The target is the sulfurtransferase of Candidatus Westeberhardia cardiocondylae: MKSIKNVSVDSDGYLNNIFDWNKNIAIEIANCEGITLSEEHWKIINFFRSFYFHFNTLPSFRILVNKMLKEFENKKCNSCYLFYLFPGGPMKQAVKISGLPKQERCL

The starting binder is a nanobody, numbered sequentially along its chain: DVQLQESGGGLVQAGGSLRLSCAASGSVDSFWAMGWWRQAPGKEREFVARISNAGNTVLADSVKGRFTISIDSAENTLALQMNRLKPEDTAVYYCFAIDWTNYWGQGTQVTVSS

In silico complex, binder last:
Amino acid sequence: MKSIKNVSVDSDGYLNNIFDWNKNIAIEIANCEGITLSEEHWKIINFFRSFYFHFNTLPSFRILVNKMLKEFENKKCNSCYLFYLFPGGPMKQAVKISGLPKQERCL
Amino acid sequence: DVQLQESGGGLVQAGGSLRLSCAASGSVDSFWAMGWWRQAPGKEREFVARISNAGNTVLADSVKGRFTISIDSAENTLALQMNRLKPEDTAVYYCFAIDWTNYWGQGTQVTVSS
């Protein structure tokens, strides 16, 4: 089973090969970010990875928020809750934990 | 526990065609993506092509215009159509599938003679 010690990461902690990713790698990256992954984190990770493979690009923050409104049966699910889950920034931390390429700067 | 089995490899003259198939024990529609990597002797594995469960494809620059990747949901198989083959396409071709982890086939040899 692959560990973060045995896979290539860049200087910012992003996985260099997206095909090295598995759940254990995600947990290890999250631990380095100070995050203990919950079921809600895994739903967000699933969304990022499925979106990336479907569209060959990362979702925008607005797309993420809209998806979270549907996935969480909490009518108060909003951007504040995403920062609760990912205190260092939902887009940055979720992408890193999902083992996906760094977000492109053009919006 | 997903198992992947490649077939369709063999020897072909340069300029010829081959069609690789990959049979999966799980539903091909349930993965985020499936695809092909290859490894030539003495070289690292290199990406060839992938297809998402929505039908979106990505091909390596070295094979664009020559290779086509597809999923046959009825036969539960992944295919790679390889046209205008070159000696540098000689490699072991591995099927892969990805969801919460990565699954790899055993590989099938493709040899392109001049």

Every structure and binding outcome here is computed rather than measured.

Does the Ile98Ala design show enhanced predicted affinity over the starting sequence? No, it is greatly diminished. Ile98, in the binder's CDR3, rests against the target's Phe19 and Phe53. With alanine, the complex cannot be modelled reliably, which suggests that a lone methyl group is too small to fill the space between those rings.

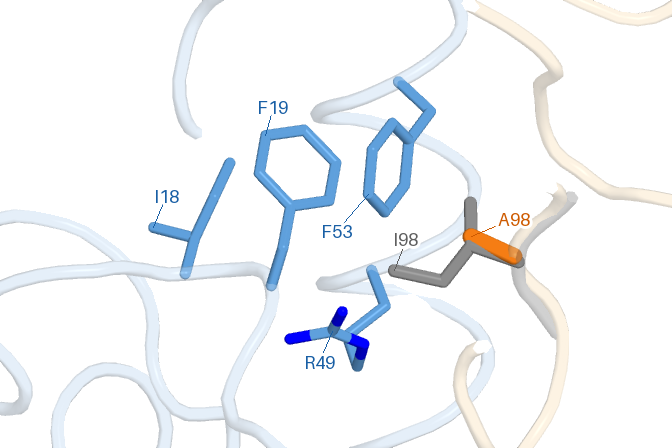
Ile98Ala near the target's Ile18, Phe19, Arg49 and Phe53, with the old side chain gray, the new one orange and target residues blue. Here and below, any dashes link polar atoms that lie close in one sampled model; the discussion ignores those that don't recur across predictions.

Do Ser52Gly and Asn102Ala undermine the parent sequence's predicted binding? Yes, severely. Ser52 in CDR2 only brushes the target's Phe53 and His54, while Asn102 in CDR3 lies against Phe19 and hydrogen-bonds to the backbone of Phe19 and Trp21. The new design has no dependable binding mode. Losing the asparagine's amide is a plausible cause, but glycine could also loosen CDR2.

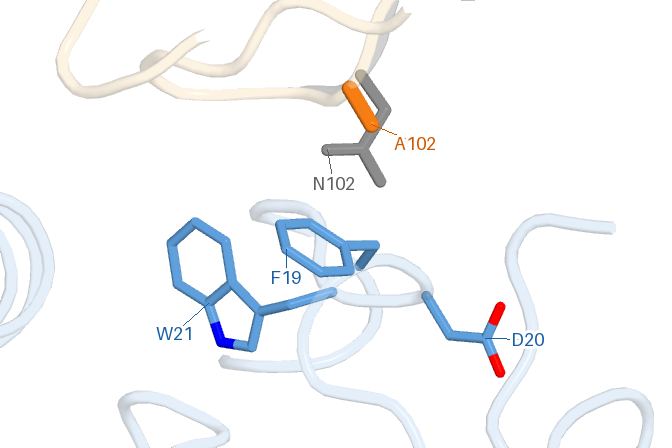
Asn102Ala beside the target's Phe19, Asp20 and Trp21.

Does Asp99Ser raise, lower or preserve predicted binding? It raises it. The contacts do not explain why: both aspartate and serine at this CDR3 position merely graze the target's Trp21 and Arg49, and the binder's Asn102 even loses its hydrogen bond to the Trp21 backbone. Ser99 joins the parent sequence.

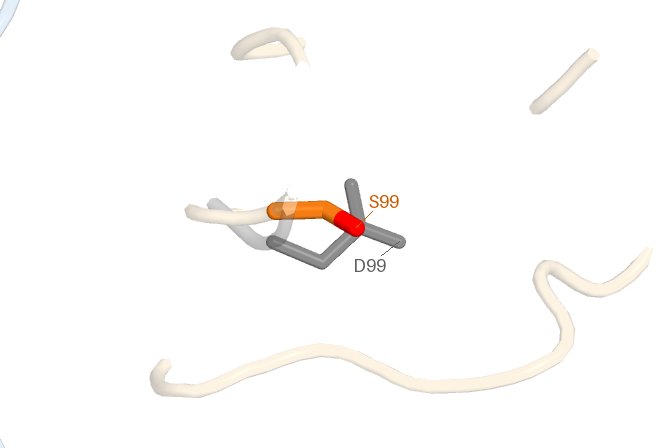
Asp99Ser, with no target residue close enough to be drawn.

Are Trp32Met and Ile98Glu expected to make the nanobody a weaker binder? Yes, much weaker. Trp32 in CDR1 spreads across the target's Trp21, Asn46, Arg49, Ser50 and Phe53, and hydrogen-bonds to Asn46. Methionine lacks both its broad ring and its hydrogen-bond donor, while glutamate brings a charge to Ile98's place between the target's phenylalanines. Either could explain why no credible complex emerges.

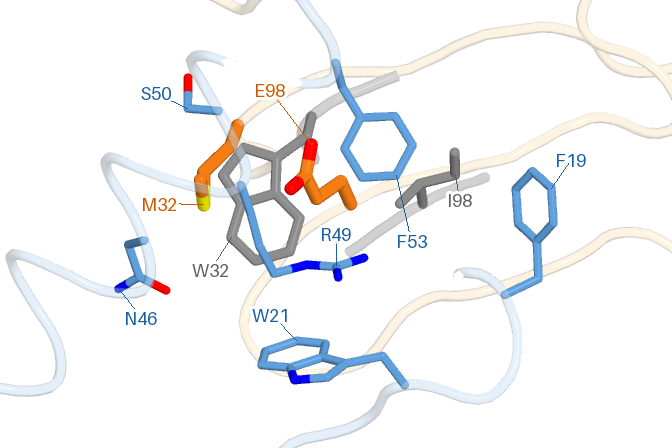
Trp32Met and Ile98Glu with the target's Phe19, Trp21, Asn46, Arg49, Ser50 and Phe53.

Does Ile98Thr enhance predicted affinity over the parent sequence? No, it is comparable. Threonine keeps isoleucine's contacts with the target's Phe19 and Phe53. In CDR2, Ser52 gains contact with Phe53, and the binder's Asn56 hydrogen-bonds to that residue's backbone. Threonine branches at the beta carbon as isoleucine does, so it may supply the shape that alanine lacks. The parent sequence keeps Ile98.

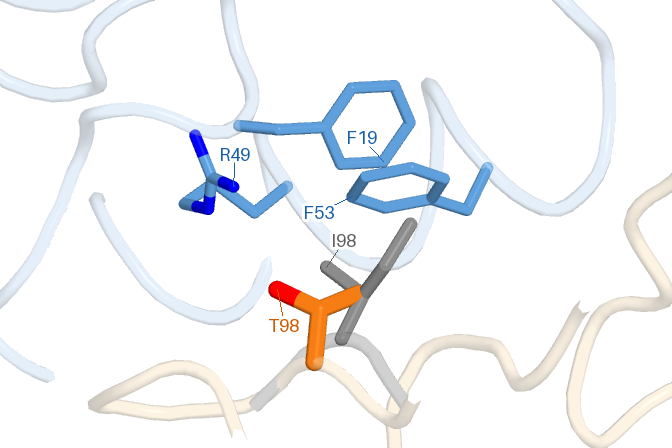
Ile98Thr with the target's Phe19, Arg49 and Phe53.

Do Ser52His and Phe96Glu undermine the modelled binding? Yes, badly enough that the binder cannot be placed with confidence. In the current parent sequence, Ser52 sits against the target's His54 and hydrogen-bonds to it, while Phe96 in CDR3 lightly touches Phe19. Histidine may crowd the first site, and glutamate may be ill suited to an aromatic neighbor at the second, but their effects cannot be separated.

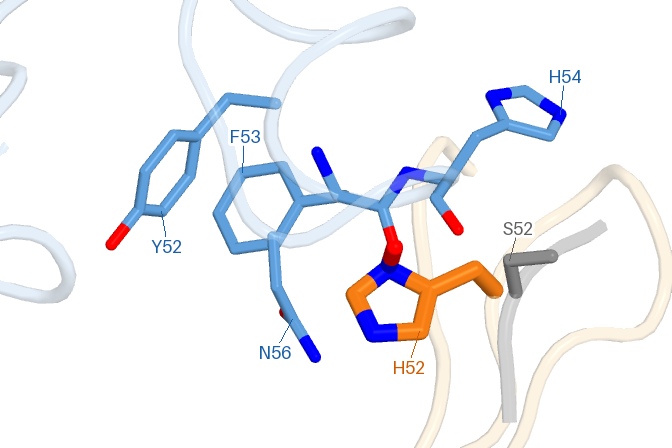
Ser52His near the target's Tyr52, Phe53, His54 and Asn56.

Is the binder's Asn56Arg substitution predicted to raise, lower or preserve binding? It preserves it. Asparagine and arginine both lie against the target's His54, so this CDR2 position seems to have room for a longer, charged side chain without profiting from it. The substitution is not carried forward.

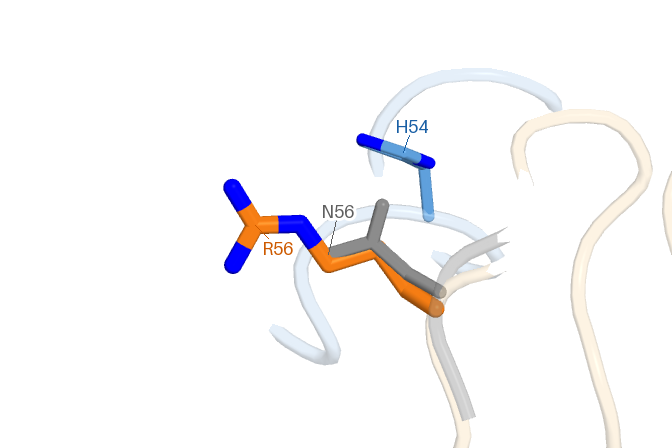
The binder's Asn56Arg beside the target's His54.

Does Trp32Leu make the nanobody a weaker binder in the prediction? Yes, far weaker. Leucine still reaches the target's Arg49 and Ser50, but gives up tryptophan's contacts with Trp21, Asn46 and Phe53, along with the hydrogen bond to Asn46. Being hydrophobic is apparently not enough here. The site seems to need the wide indole ring, and perhaps its NH group too.

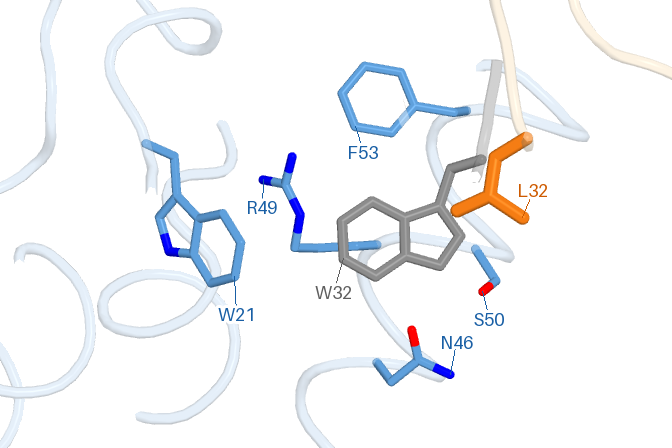
Trp32Leu with the target's Trp21, Asn46, Arg49, Ser50 and Phe53.

Does the design with Val58Tyr and Trp100Ser show enhanced computed affinity? No, it is sharply diminished. Trp100 in CDR3 nestles against the target's Trp21, Lys23, Trp42 and Asn46, with a backbone-to-backbone hydrogen bond to Lys23. Serine only skims that patch. In CDR2, Val58 grazes the target's Asn56, and tyrosine finds no lasting contact.

Elsewhere, the binder's Trp32 loses its hold on Trp21 and its hydrogen bond to Asn46, and the binder's Asn56 leaves His54. New polar contacts, including a salt bridge from framework Arg45 to the target's Asp20, do not compensate. The missing Trp100 ring is the likelier cause, though it is not tested alone.

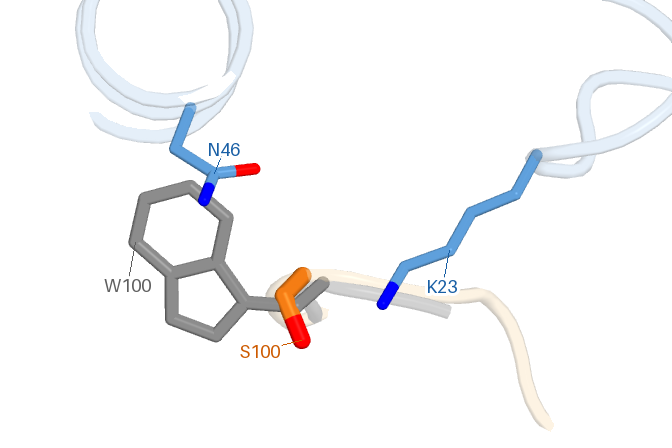
Trp100Ser near the target's Lys23 and Asn46, with the old binder laid onto the new pose.

Does Ala54Lys undermine what the parent sequence is predicted to do well? No, it builds on it. Both residues at this CDR2 position contact the target's His54. Lysine's longer chain might cover more of the histidine ring, but no new partner appears to account for the gain. Lys54 is carried forward alongside Ser99.

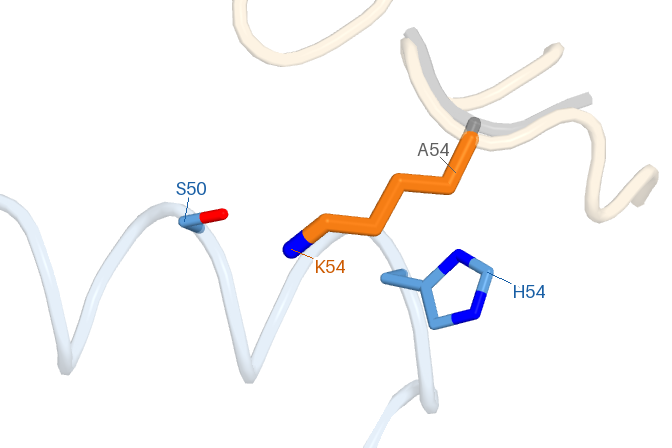
Ala54Lys with the target's Ser50 and His54.

Do Arg50Tyr and Phe96Met raise, lower or preserve modelled binding? They raise it. Arg50 in CDR2 lies against the target's Phe53 and hydrogen-bonds to the target's Asn56. Tyrosine does both and also reaches Phe19, while Met96 settles against Phe19, which Phe96 only brushed.

Around them, the binder's Ala33 gains contact with Phe53, Ser52 trades its His54 contact and hydrogen bond for contact with Phe53, and the binder's Asn56 bonds to the Phe53 backbone. An aromatic ring and a flexible nonpolar chain plausibly fit the target's phenylalanines better, though neither substitution can take sole credit. Both enter the parent sequence.

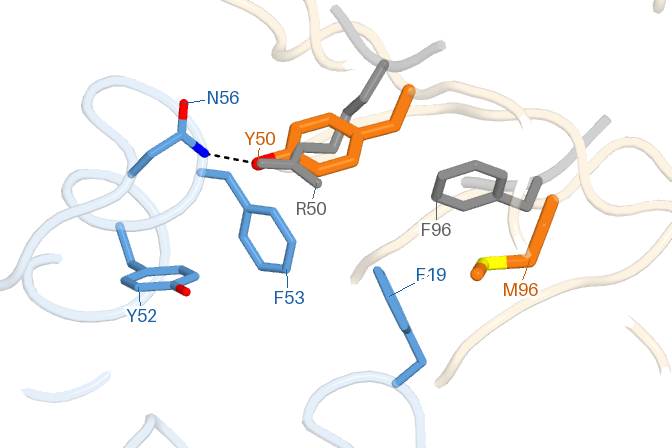
Arg50Tyr and Phe96Met with the target's Phe19, Tyr52, Phe53 and Asn56.

Are Ala33Val and Asn56Met predicted to make this a weaker binder? Yes, much weaker, with no trustworthy model of the complex. Ala33 in CDR1 sits against the target's Phe53, where valine may be too bulky. The binder's Asn56 now touches His54 and hydrogen-bonds to the target's Asn56 and the backbone of Phe53 and His54, bonds that a methionine side chain cannot reproduce. Arginine was tolerated here in an earlier parent sequence, so the blame remains uncertain.

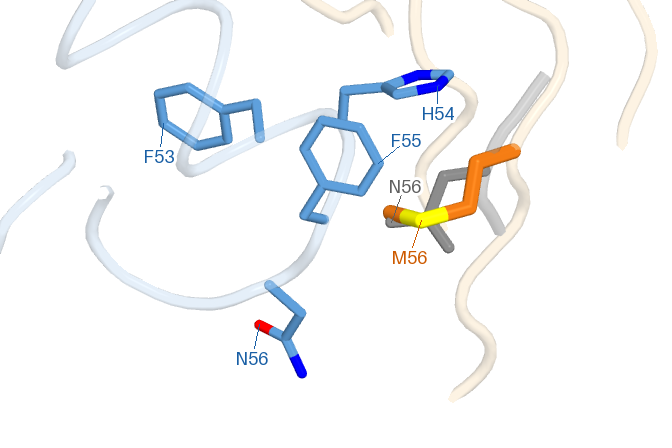
The binder's Asn56Met near the target's Phe53, His54, Phe55 and Asn56.

Do Ala33Arg and Met96Gln enhance predicted affinity over the parent sequence? No, it drops steeply, and the binding mode is left unresolved. Arginine puts a long, charged chain where Ala33 meets the target's Phe53, and glutamine puts a polar amide where Met96 meets Phe19. Crowding at the first site or poorer nonpolar contact at the second could be responsible.

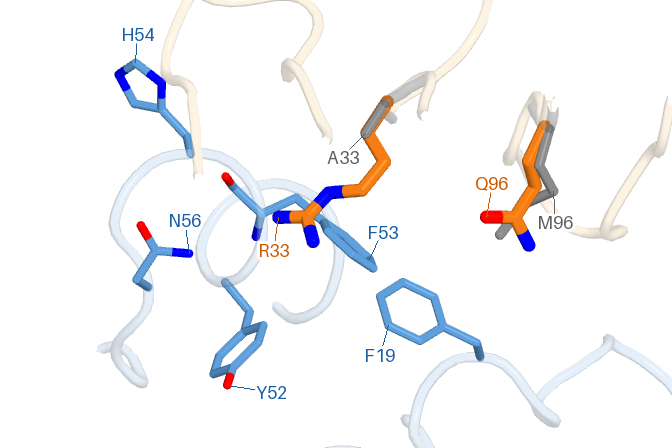
Ala33Arg and Met96Gln, laid onto the earlier design's pose, with the target's Phe19, Tyr52, Phe53, His54 and Asn56.

Do Trp32Val and Trp100Ser undermine the expected binding? Yes, heavily. Val32 touches the target's Ser50 and Phe53 but loses Trp21, Asn46 and Arg49. Ser100 only grazes Trp21 and Lys23, giving up Trp42, Asn46 and the backbone bond to Lys23. The binder's Tyr50, Ser52 and Asn102 gain hydrogen bonds, but these seem a poor exchange for the surface the tryptophans covered.

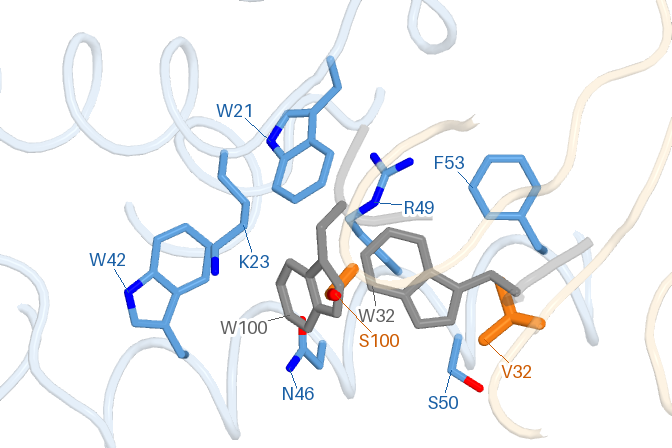
Trp32Val and Trp100Ser with the target's Trp21, Lys23, Trp42, Asn46, Arg49, Ser50 and Phe53.

Do Tyr50Ile and Ile98Phe raise, lower or preserve computed binding? They lower it greatly. Ile50 keeps the target's Phe53 but loses Phe19 and the hydrogen bond to the target's Asn56. Phe98 contacts both phenylalanines, as isoleucine did. Meanwhile, the binder's Ser52 shifts from Phe53 back to His54, and its Asn56 loses hydrogen bonds to the Phe53 backbone and the target's Asn56. The loss of tyrosine's reach, extra bulk at position 98, or both may be unsettling CDR2.

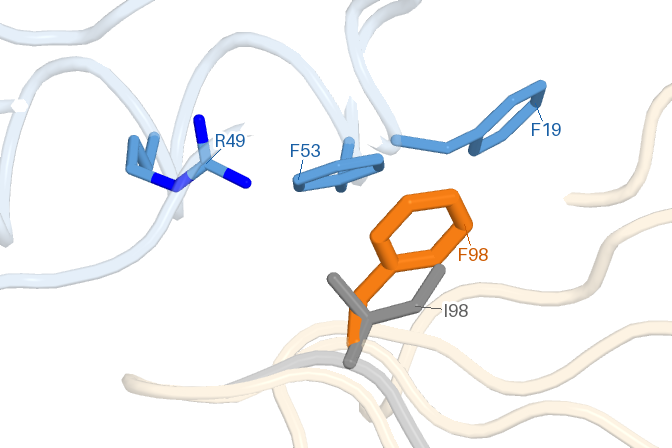
Ile98Phe with the target's Phe19, Arg49 and Phe53.

Is Gly55Lys expected to make the nanobody a weaker binder? No, predicted binding is essentially unchanged. Neither glycine nor lysine at this CDR2 position makes consistent contact with the target, which probably explains the tolerance. The parent sequence keeps Gly55.

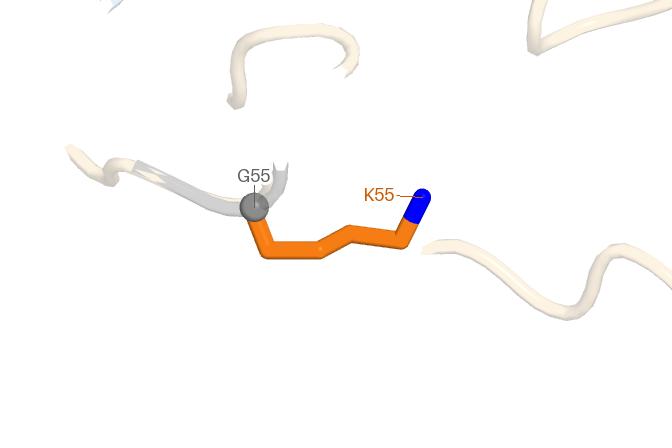
Gly55Lys, with no target residue near enough to be shown.

The best design overall combines Arg50Tyr, Ala54Lys, Phe96Met and Asp99Ser. It has a confidently modelled interface and is predicted to bind far better than the starting nanobody: DVQLQESGGGLVQAGGSLRLSCAASGSVDSFWAMGWWRQAPGKEREFVAYISNKGNTVLADSVKGRFTISIDSAENTLALQMNRLKPEDTAVYYCMAISWTNYWGQGTQVTVSS

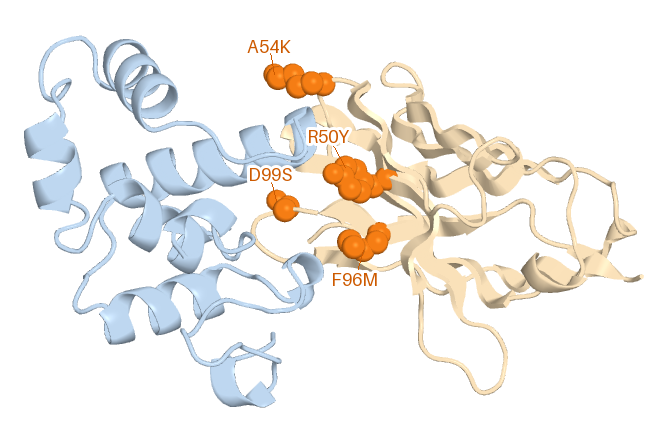
The whole final complex, with the target pale blue, the binder pale orange and the side chains that differ from the start as orange spheres.

For this target, the predictions favor tryptophan at binder positions 32 and 100. Together they cover the target's Trp21 and the helical residues Trp42, Asn46, Arg49 and Ser50, with hydrogen bonds to Asn46 and the Lys23 backbone. The target's Phe19 and Phe53 call for close-fitting, largely nonpolar partners: a branched isoleucine or threonine at 98, Tyr50 paired with Met96, and the small Ala33, backed by framework Trp37.

Around this core, the favored design keeps a small serine at 52 and asparagines at 56 and 102 that hydrogen-bond to the target's backbone. Lysine at 54 and serine at 99 each improve predicted binding, for reasons the contacts leave open.

The predictions argue against shrinking either key tryptophan or cutting Ile98 back to alanine. They also discourage charged or amide side chains at 96, charge at 98, and extra bulk at 33, 52 or 98, although those warnings come only from paired substitutions.